# Designing a minibinder for tetratricopeptide repeat protein 38

The target is tetratricopeptide repeat protein 38 from rosids.

Target sequence: MLAFPLLELGQMKEAEEAAKRGFEINNQDGWSQHATCHVLQYECRFREAVEFMEECSPSWNSFLSFMLTHNWWHVALCYLEGNAPMQRVLEVYDNYIWKELDKTDATVPEVYLNAVALLLRLCVRDELEFFGDRLKMLADRLADQVSYDSQ

Starting binder sequence: DIDNWEYIIDIFSLIFEEFRDMADDNPDDDDDDDEDDIKELLQIAQDLIDELIDVFYKLKPNPDDDELSEEVKDLALEVVVVLYRINNLF

In silico complex, binder last:
Amino acid sequence: MLAFPLLELGQMKEAEEAAKRGFEINNQDGWSQHATCHVLQYECRFREAVEFMEECSPSWNSFLSFMLTHNWWHVALCYLEGNAPMQRVLEVYDNYIWKELDKTDATVPEVYLNAVALLLRLCVRDELEFFGDRLKMLADRLADQVSYDSQ
Amino acid sequence: DIDNWEYIIDIFSLIFEEFRDMADDNPDDDDDDDEDDIKELLQIAQDLIDELIDVFYKLKPNPDDDELSEEVKDLALEVVVVLYRINNLF
Repeated sequence: MLAFPLLELGQMKEAEEAAKRGFEINNQDGWSQHATCHVLQYECRFREAVEFMEECSPSWNSFLSFMLTHNWWHVALCYLEGNAPMQRVLEVYDNYIWKELDKTDATVPEVYLNAVALLLRLCVRDELEFFGDRLKMLADRLADQVSYDSQ
Repeated sequence: DIDNWEYIIDIFSLIFEEFRDMADDNPDDDDDDDEDDIKELLQIAQDLIDELIDVFYKLKPNPDDDELSEEVKDLALEVVVVLYRINNLF
């Protein structure tokens, strides 16, 4: 588990320079901000990643649901890996990822993946009972979405 | 808790059903190497989910079995890692 981000560092220097150039061209571009976060996260610079992404987050209100929730997913992961209080991670899940799933436009499976990948990472090792309400709500929402899509 | 594990298995099954339908709509699209990586990761996840379900059915009647409980947790974590890898390609 702890080895995942460190094993791929060999190619990230080129990625970092490309992300910097993209961000210099357009610092409001969500994909450039996302690419910069990837590099910082992969290099285990979690506090810098959170600071960067939260500074960018006012520009996210105009994004489609995937980019909005995916950027917040990166923030939540950087909180988690940077040993921030769990309450900060839960606030991101509840207020920025789950809340977006309640919109009628949140129909693409990639938006649900942001919620699933975060929630299940938080609870599969321990504390399963604490997450029971969130698990039920996500399962019920996914079941409704799958049923709607197959019609 | 057995109920919560059933929710987790439902979540896994449902999310990969959505992605499987998406992959079937664009078979053999060879203009992006990341798409091929996603298809491979989806197959790995499906195999892990199938194994998780098999072990969970053994755990249900034996909920105090620590070895089965740890195997369910280990398999679920492997699926979470695959989900992380898929989500990181976006």

All structures and outcomes here are computed predictions, untested by experiment.

## F12W

Each mutant is compared with the reference, the best design so far, which is initially the starting binder. The change F12W is predicted to be very harmful. Phe12, in the binder's first helix, packs against the target's Leu120, but with tryptophan there the binder has no reliable placement. The larger ring may not fit between the helices.

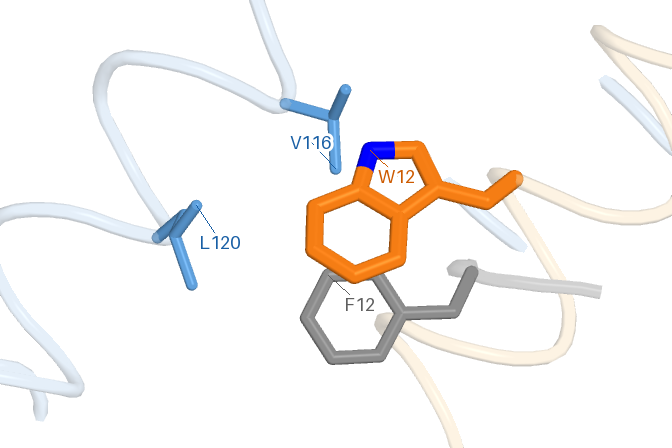
F12W beside target Val116 and Leu120, with the old side chain gray, the new one orange and target residues blue. The close-ups each come from a single predicted structure, whose polar contacts are dashed; the description keeps to bonds found in a majority of the models.

## I8T, L14P, L77A and I86L

With I8T, L14P, L77A and I86L together, the modelled interface deteriorates sharply, and no dependable binding arrangement emerges. In the reference, binder Ile8 touches target Leu120 and Leu135, and Leu14 touches Leu142, Ala143 and Val146. In the binder's third helix, Leu77 and Ile86 meet target Val124 and Leu113, respectively. Proline disrupts helices, making L14P a plausible culprit, but no change is tested alone.

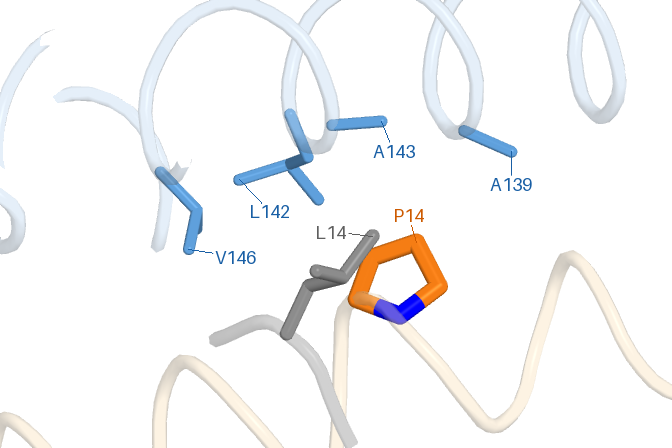
L14P, laid onto the reference pose, near target Ala139, Leu142, Ala143 and Val146.

## F19R

The F19R mutant scores far below the reference. The binder's Phe19 covers target Pro109, Glu110 and Leu113, whereas the arginine version cannot be positioned with confidence. Although arginine could in principle pair with Glu110, this patch seems to need a nonpolar surface.

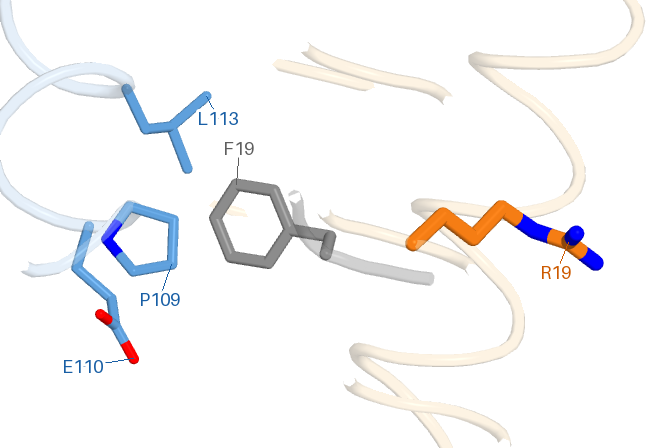
F19R, laid onto the reference pose, near target Pro109, Glu110 and Leu113.

## I15Y

A binder carrying I15Y is predicted to bind much more weakly. Its Ile15 normally nestles against target Tyr112 and Val116, and tyrosine leaves the complex without a well-defined arrangement. A long ring with a polar tip is probably too much for this space.

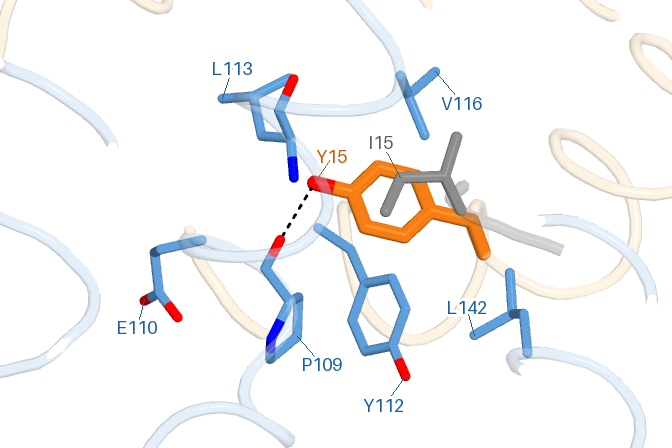
I15Y among target Pro109, Glu110, Tyr112, Leu113, Val116 and Leu142.

## Y7M

Y7M makes the modelled interface deteriorate greatly. Binder Tyr7 lies across target Leu135, Lys136 and Ala139; methionine keeps the first two but loses Ala139. Elsewhere, binder Asp37 comes near target Glu8, a pairing of like charges. Both may contribute, though they hardly account for so large a drop.

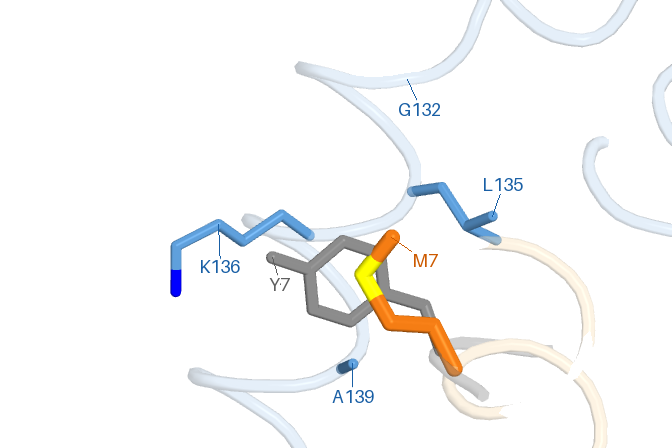
Y7M near target Gly132, Leu135, Lys136 and Ala139.

## D1T, N4W, K73D and Y84F

The combination of D1T, N4W, K73D and Y84F scores level with the reference and is not kept. On the binder, Thr1 removes a negative charge near target Glu129. Trp4 trades a hydrogen bond to the backbone of target Leu128 for wider packing, and Asp73 rests on target Val124, which lysine only grazed. Binder Phe84 reaches target Phe66, His70, Trp73, Leu113, Asn114 and Ala117, where tyrosine met Trp73 and Leu77. More contact does not guarantee a better prediction.

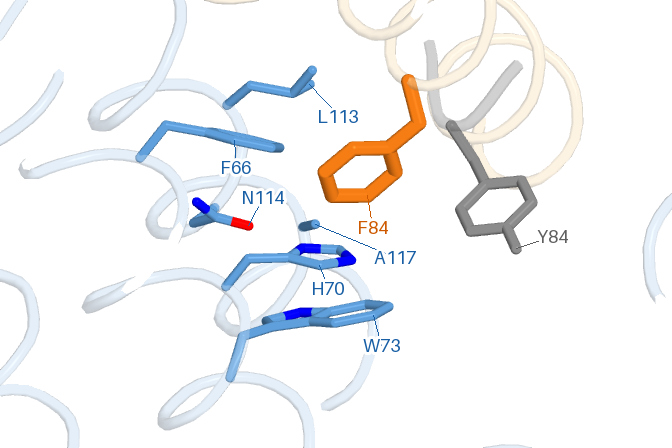
Y84F, with the old binder laid onto the new pose, among target Phe66, His70, Trp73, Leu113, Asn114 and Ala117.

## E18I

E18I is predicted to be harmless but no help, so the reference stands. Like the binder's Glu18, isoleucine touches target Pro109 and Val146. It also reaches Gln145 and removes a like charge near Asp149, suggesting that this repulsion costs little.

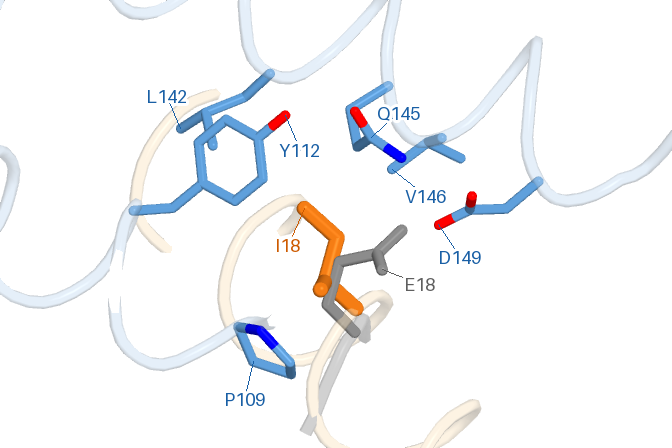
E18I near target Pro109, Tyr112, Leu142, Gln145, Val146 and Asp149.

## D1N

For D1N, the prediction is much weaker binding. Asp1, at the binder's tip, sits near the similarly charged target Glu129, while asparagine makes no lasting contact. Removing a repulsion would ordinarily help, so the contacts leave this result unexplained.

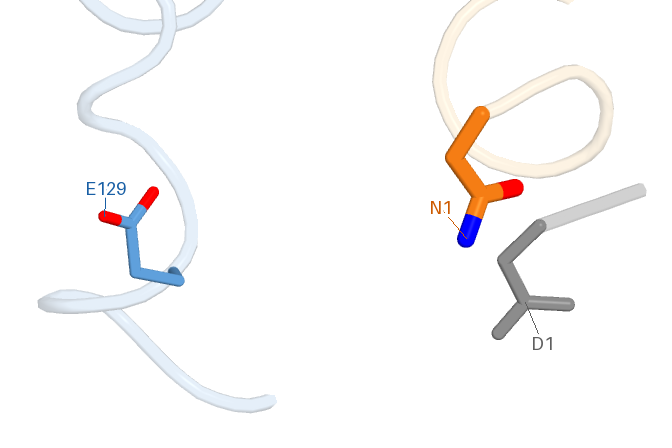
D1N near target Glu129.

## D1S

D1S also scores below the reference, though less severely. Serine likewise removes the charge near target Glu129 and finds no stable partner. Since threonine here was tolerated alongside other changes, no simple rule emerges for the binder's first position.

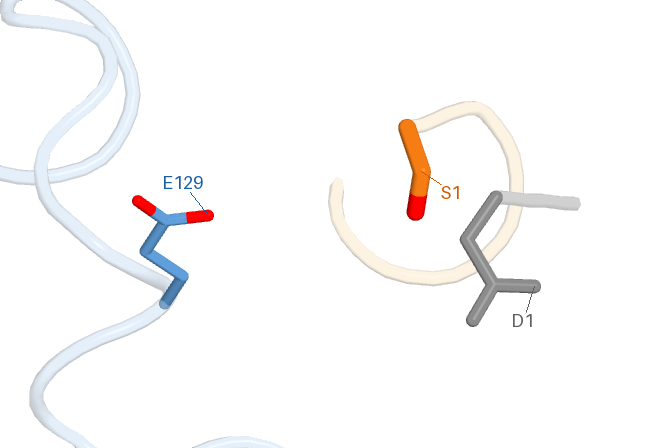
D1S near target Glu129.

## I11E, N87L, N88D and F90N

Together, I11E, N87L, N88D and F90N are predicted to be harmful. The binder adopts a different pose. Its Ile11 had occupied a nonpolar patch of target Val116, Leu120, Leu135, Leu138, Ala139 and Leu142; Glu11 instead hydrogen-bonds to target His34, His38, His70 and His74. Binder Leu87 loses asparagine's hydrogen bond to target Asn114, Asn90 gives up phenylalanine's packing on target Phe66 and Glu110, and Asp88 has no consistent partner. The cost of burying a charge could explain the move, but the changes are not separated.

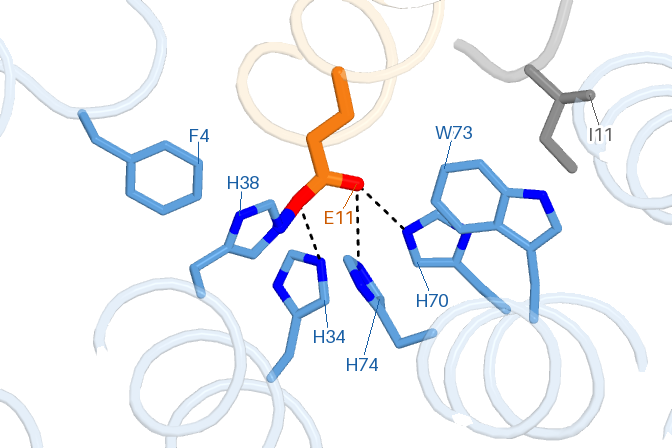
I11E, with the old binder laid onto the new pose, near target Phe4, His34, His38, His70, Trp73 and His74.

## I11A, E18Q, A76G and V81A

With I11A, E18Q, A76G and V81A, the modelled interface neither improves nor deteriorates, and the reference stays. Binder Ala11 retains only target Val116, Gln18 retains only Pro109, and Gly76 largely withdraws from Val124. Binder position 81 has no regular contact either way. Meanwhile, binder Phe12 and Ile15 pick up target Leu113 and Leu142, respectively, perhaps compensating. Position 11 can apparently shrink in this setting while remaining nonpolar.

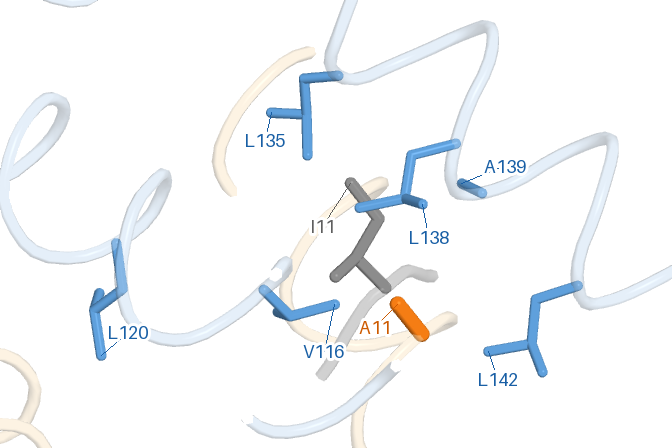
I11A facing target Val116, Leu120, Leu135, Leu138, Ala139 and Leu142.

## V80E

V80E is predicted to be helpful, and this mutant becomes the reference. Val80, in the binder's third helix, packs against target Leu120 and Arg121. Glutamate keeps Leu120, adds Ala117 and forms a salt bridge with Arg121, which binder Leu77 now also touches. The likely advantage is that glutamate's carbon atoms preserve the packing while its charged tip finds an opposite charge.

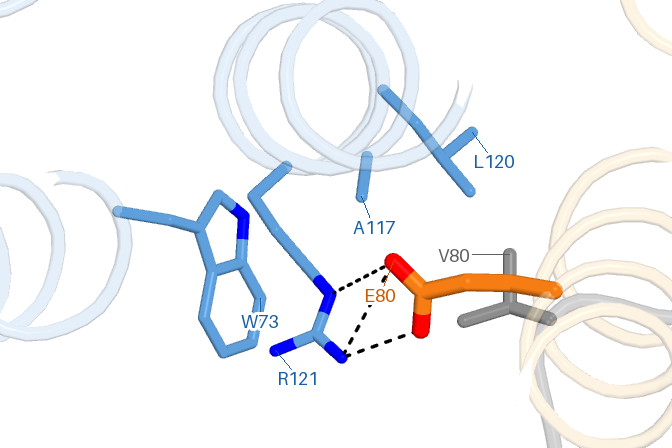
V80E, with the old binder laid onto the new pose, near target Trp73, Ala117, Leu120 and Arg121.

## Y7E, I8V, F12Y and R85H

Adding Y7E, I8V, F12Y and R85H gives a mutant that scores far below the new reference. The pose shifts. Binder Glu7 loses target Ala139, as methionine did. Binder Ile8 had touched target Val116, Leu120, Cys123 and Leu135, but the shorter Val8 keeps only Leu120. The ring at binder position 12 moves from target Val116 to Leu120, and position 85 stays out of contact. Thinner packing along the first helix is a likely cause, though no single change can be blamed.

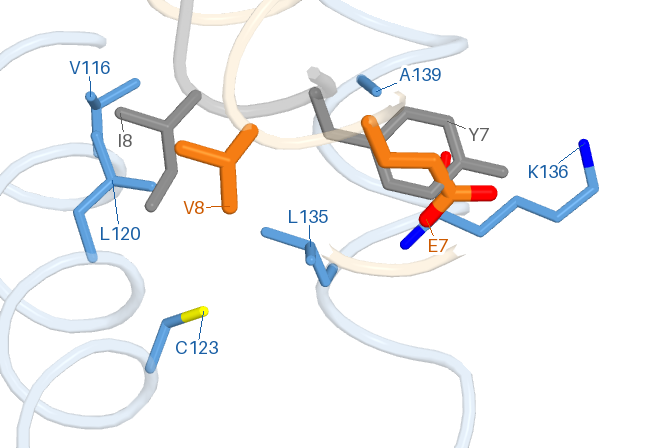
Y7E and I8V near target Val116, Leu120, Cys123, Leu135, Lys136 and Ala139.

## Y7R

On its own, Y7R is predicted to be harmless, with no gain to justify keeping it. Binder Arg7 spans target Leu135, Lys136 and Ala139, just as tyrosine does. Comparison with methionine and glutamate suggests that reaching Ala139 matters more than having a ring.

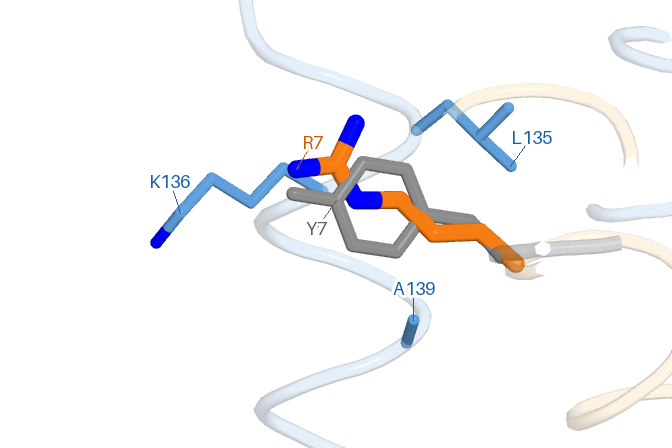
Y7R beside target Leu135, Lys136 and Ala139.

## N87A

N87A scores about the same as the reference, which is retained. Since V80E, binder Asn87 packs only on target Phe66 and lacks its earlier hydrogen bond to Asn114. Alanine keeps the Phe66 contact, so the amide appears dispensable.

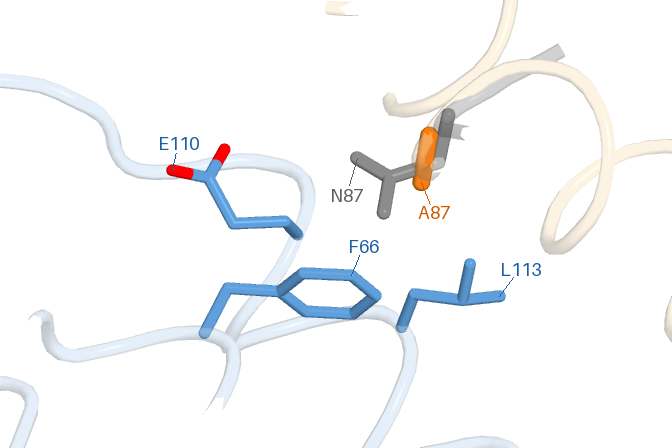
N87A near target Phe66, Glu110 and Leu113.

## Y7R, I8F, Y84F and N87A

When Y7R, I8F, Y84F and N87A are combined, the modelled interface improves, and all four are carried forward. Binder Arg7 and Ala87 preserve their predecessors' contacts. Binder Phe8 keeps isoleucine's partners and extends to target Leu119 and Leu128. Binder Phe84 gives up the hydrogen bond that tyrosine makes to target Asn114 in the reference, but packs against that residue and Trp73. Because Y7R and N87A are individually neutral, the phenylalanines may supply the gain through fuller packing, although neither is tested alone.

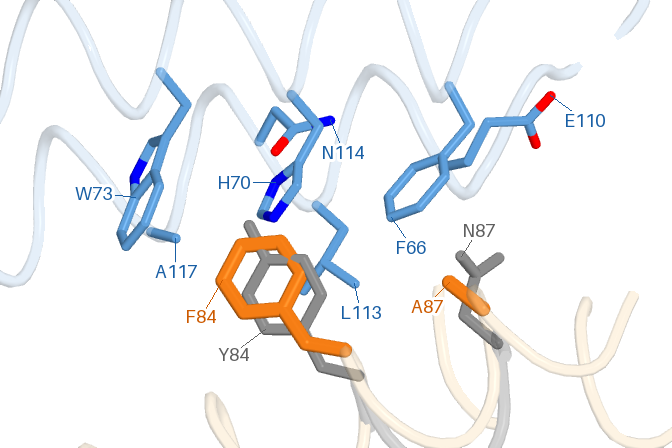
Y84F and N87A near target Phe66, His70, Trp73, Glu110, Leu113, Asn114 and Ala117.

## What the target wants from a binder

The best design carries Y7R, I8F, V80E, Y84F and N87A. It has a confidently modelled interface and is predicted to bind far more tightly than the starting binder.

Final sequence: DIDNWERFIDIFSLIFEEFRDMADDNPDDDDDDDEDDIKELLQIAQDLIDELIDVFYKLKPNPDDDELSEEVKDLALEVEVVLFRIANLF

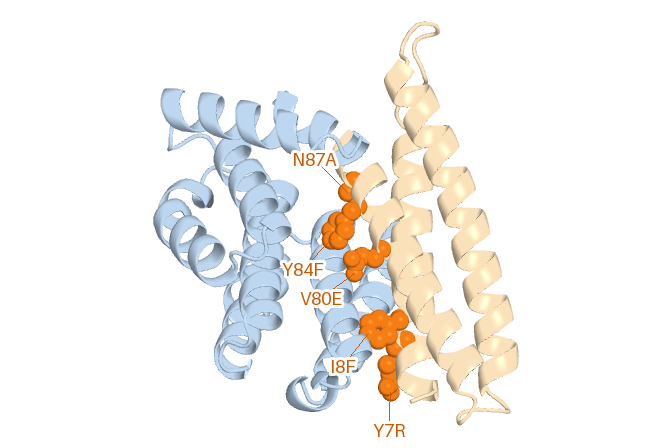
The whole final complex, with the target pale blue, the binder pale orange and side chains that differ from the start as orange spheres.

The predictions favor two binder helices covering a largely nonpolar target surface around Leu113, Val116, Leu120, Leu135 and Leu142. On the first helix, they favor phenylalanine at 8, 12 and 19, aliphatic side chains at 11, 14 and 15, and tyrosine or arginine at 7 to reach target Ala139. On the third, the best-supported gain is glutamate at 80, paired with target Arg121, while phenylalanine at 84 fits beside target Phe66, His70 and Trp73. Binder positions 18 and 87 are more forgiving.

The predictions argue against larger side chains at binder positions 12 and 15, arginine at 19, methionine at 7, and asparagine or serine at 1. Evidence from combined changes also cautions against proline at 14, smaller residues at 8 and a charge at 11. Added charge fares best where it meets an opposite charge and leaves the nonpolar packing intact.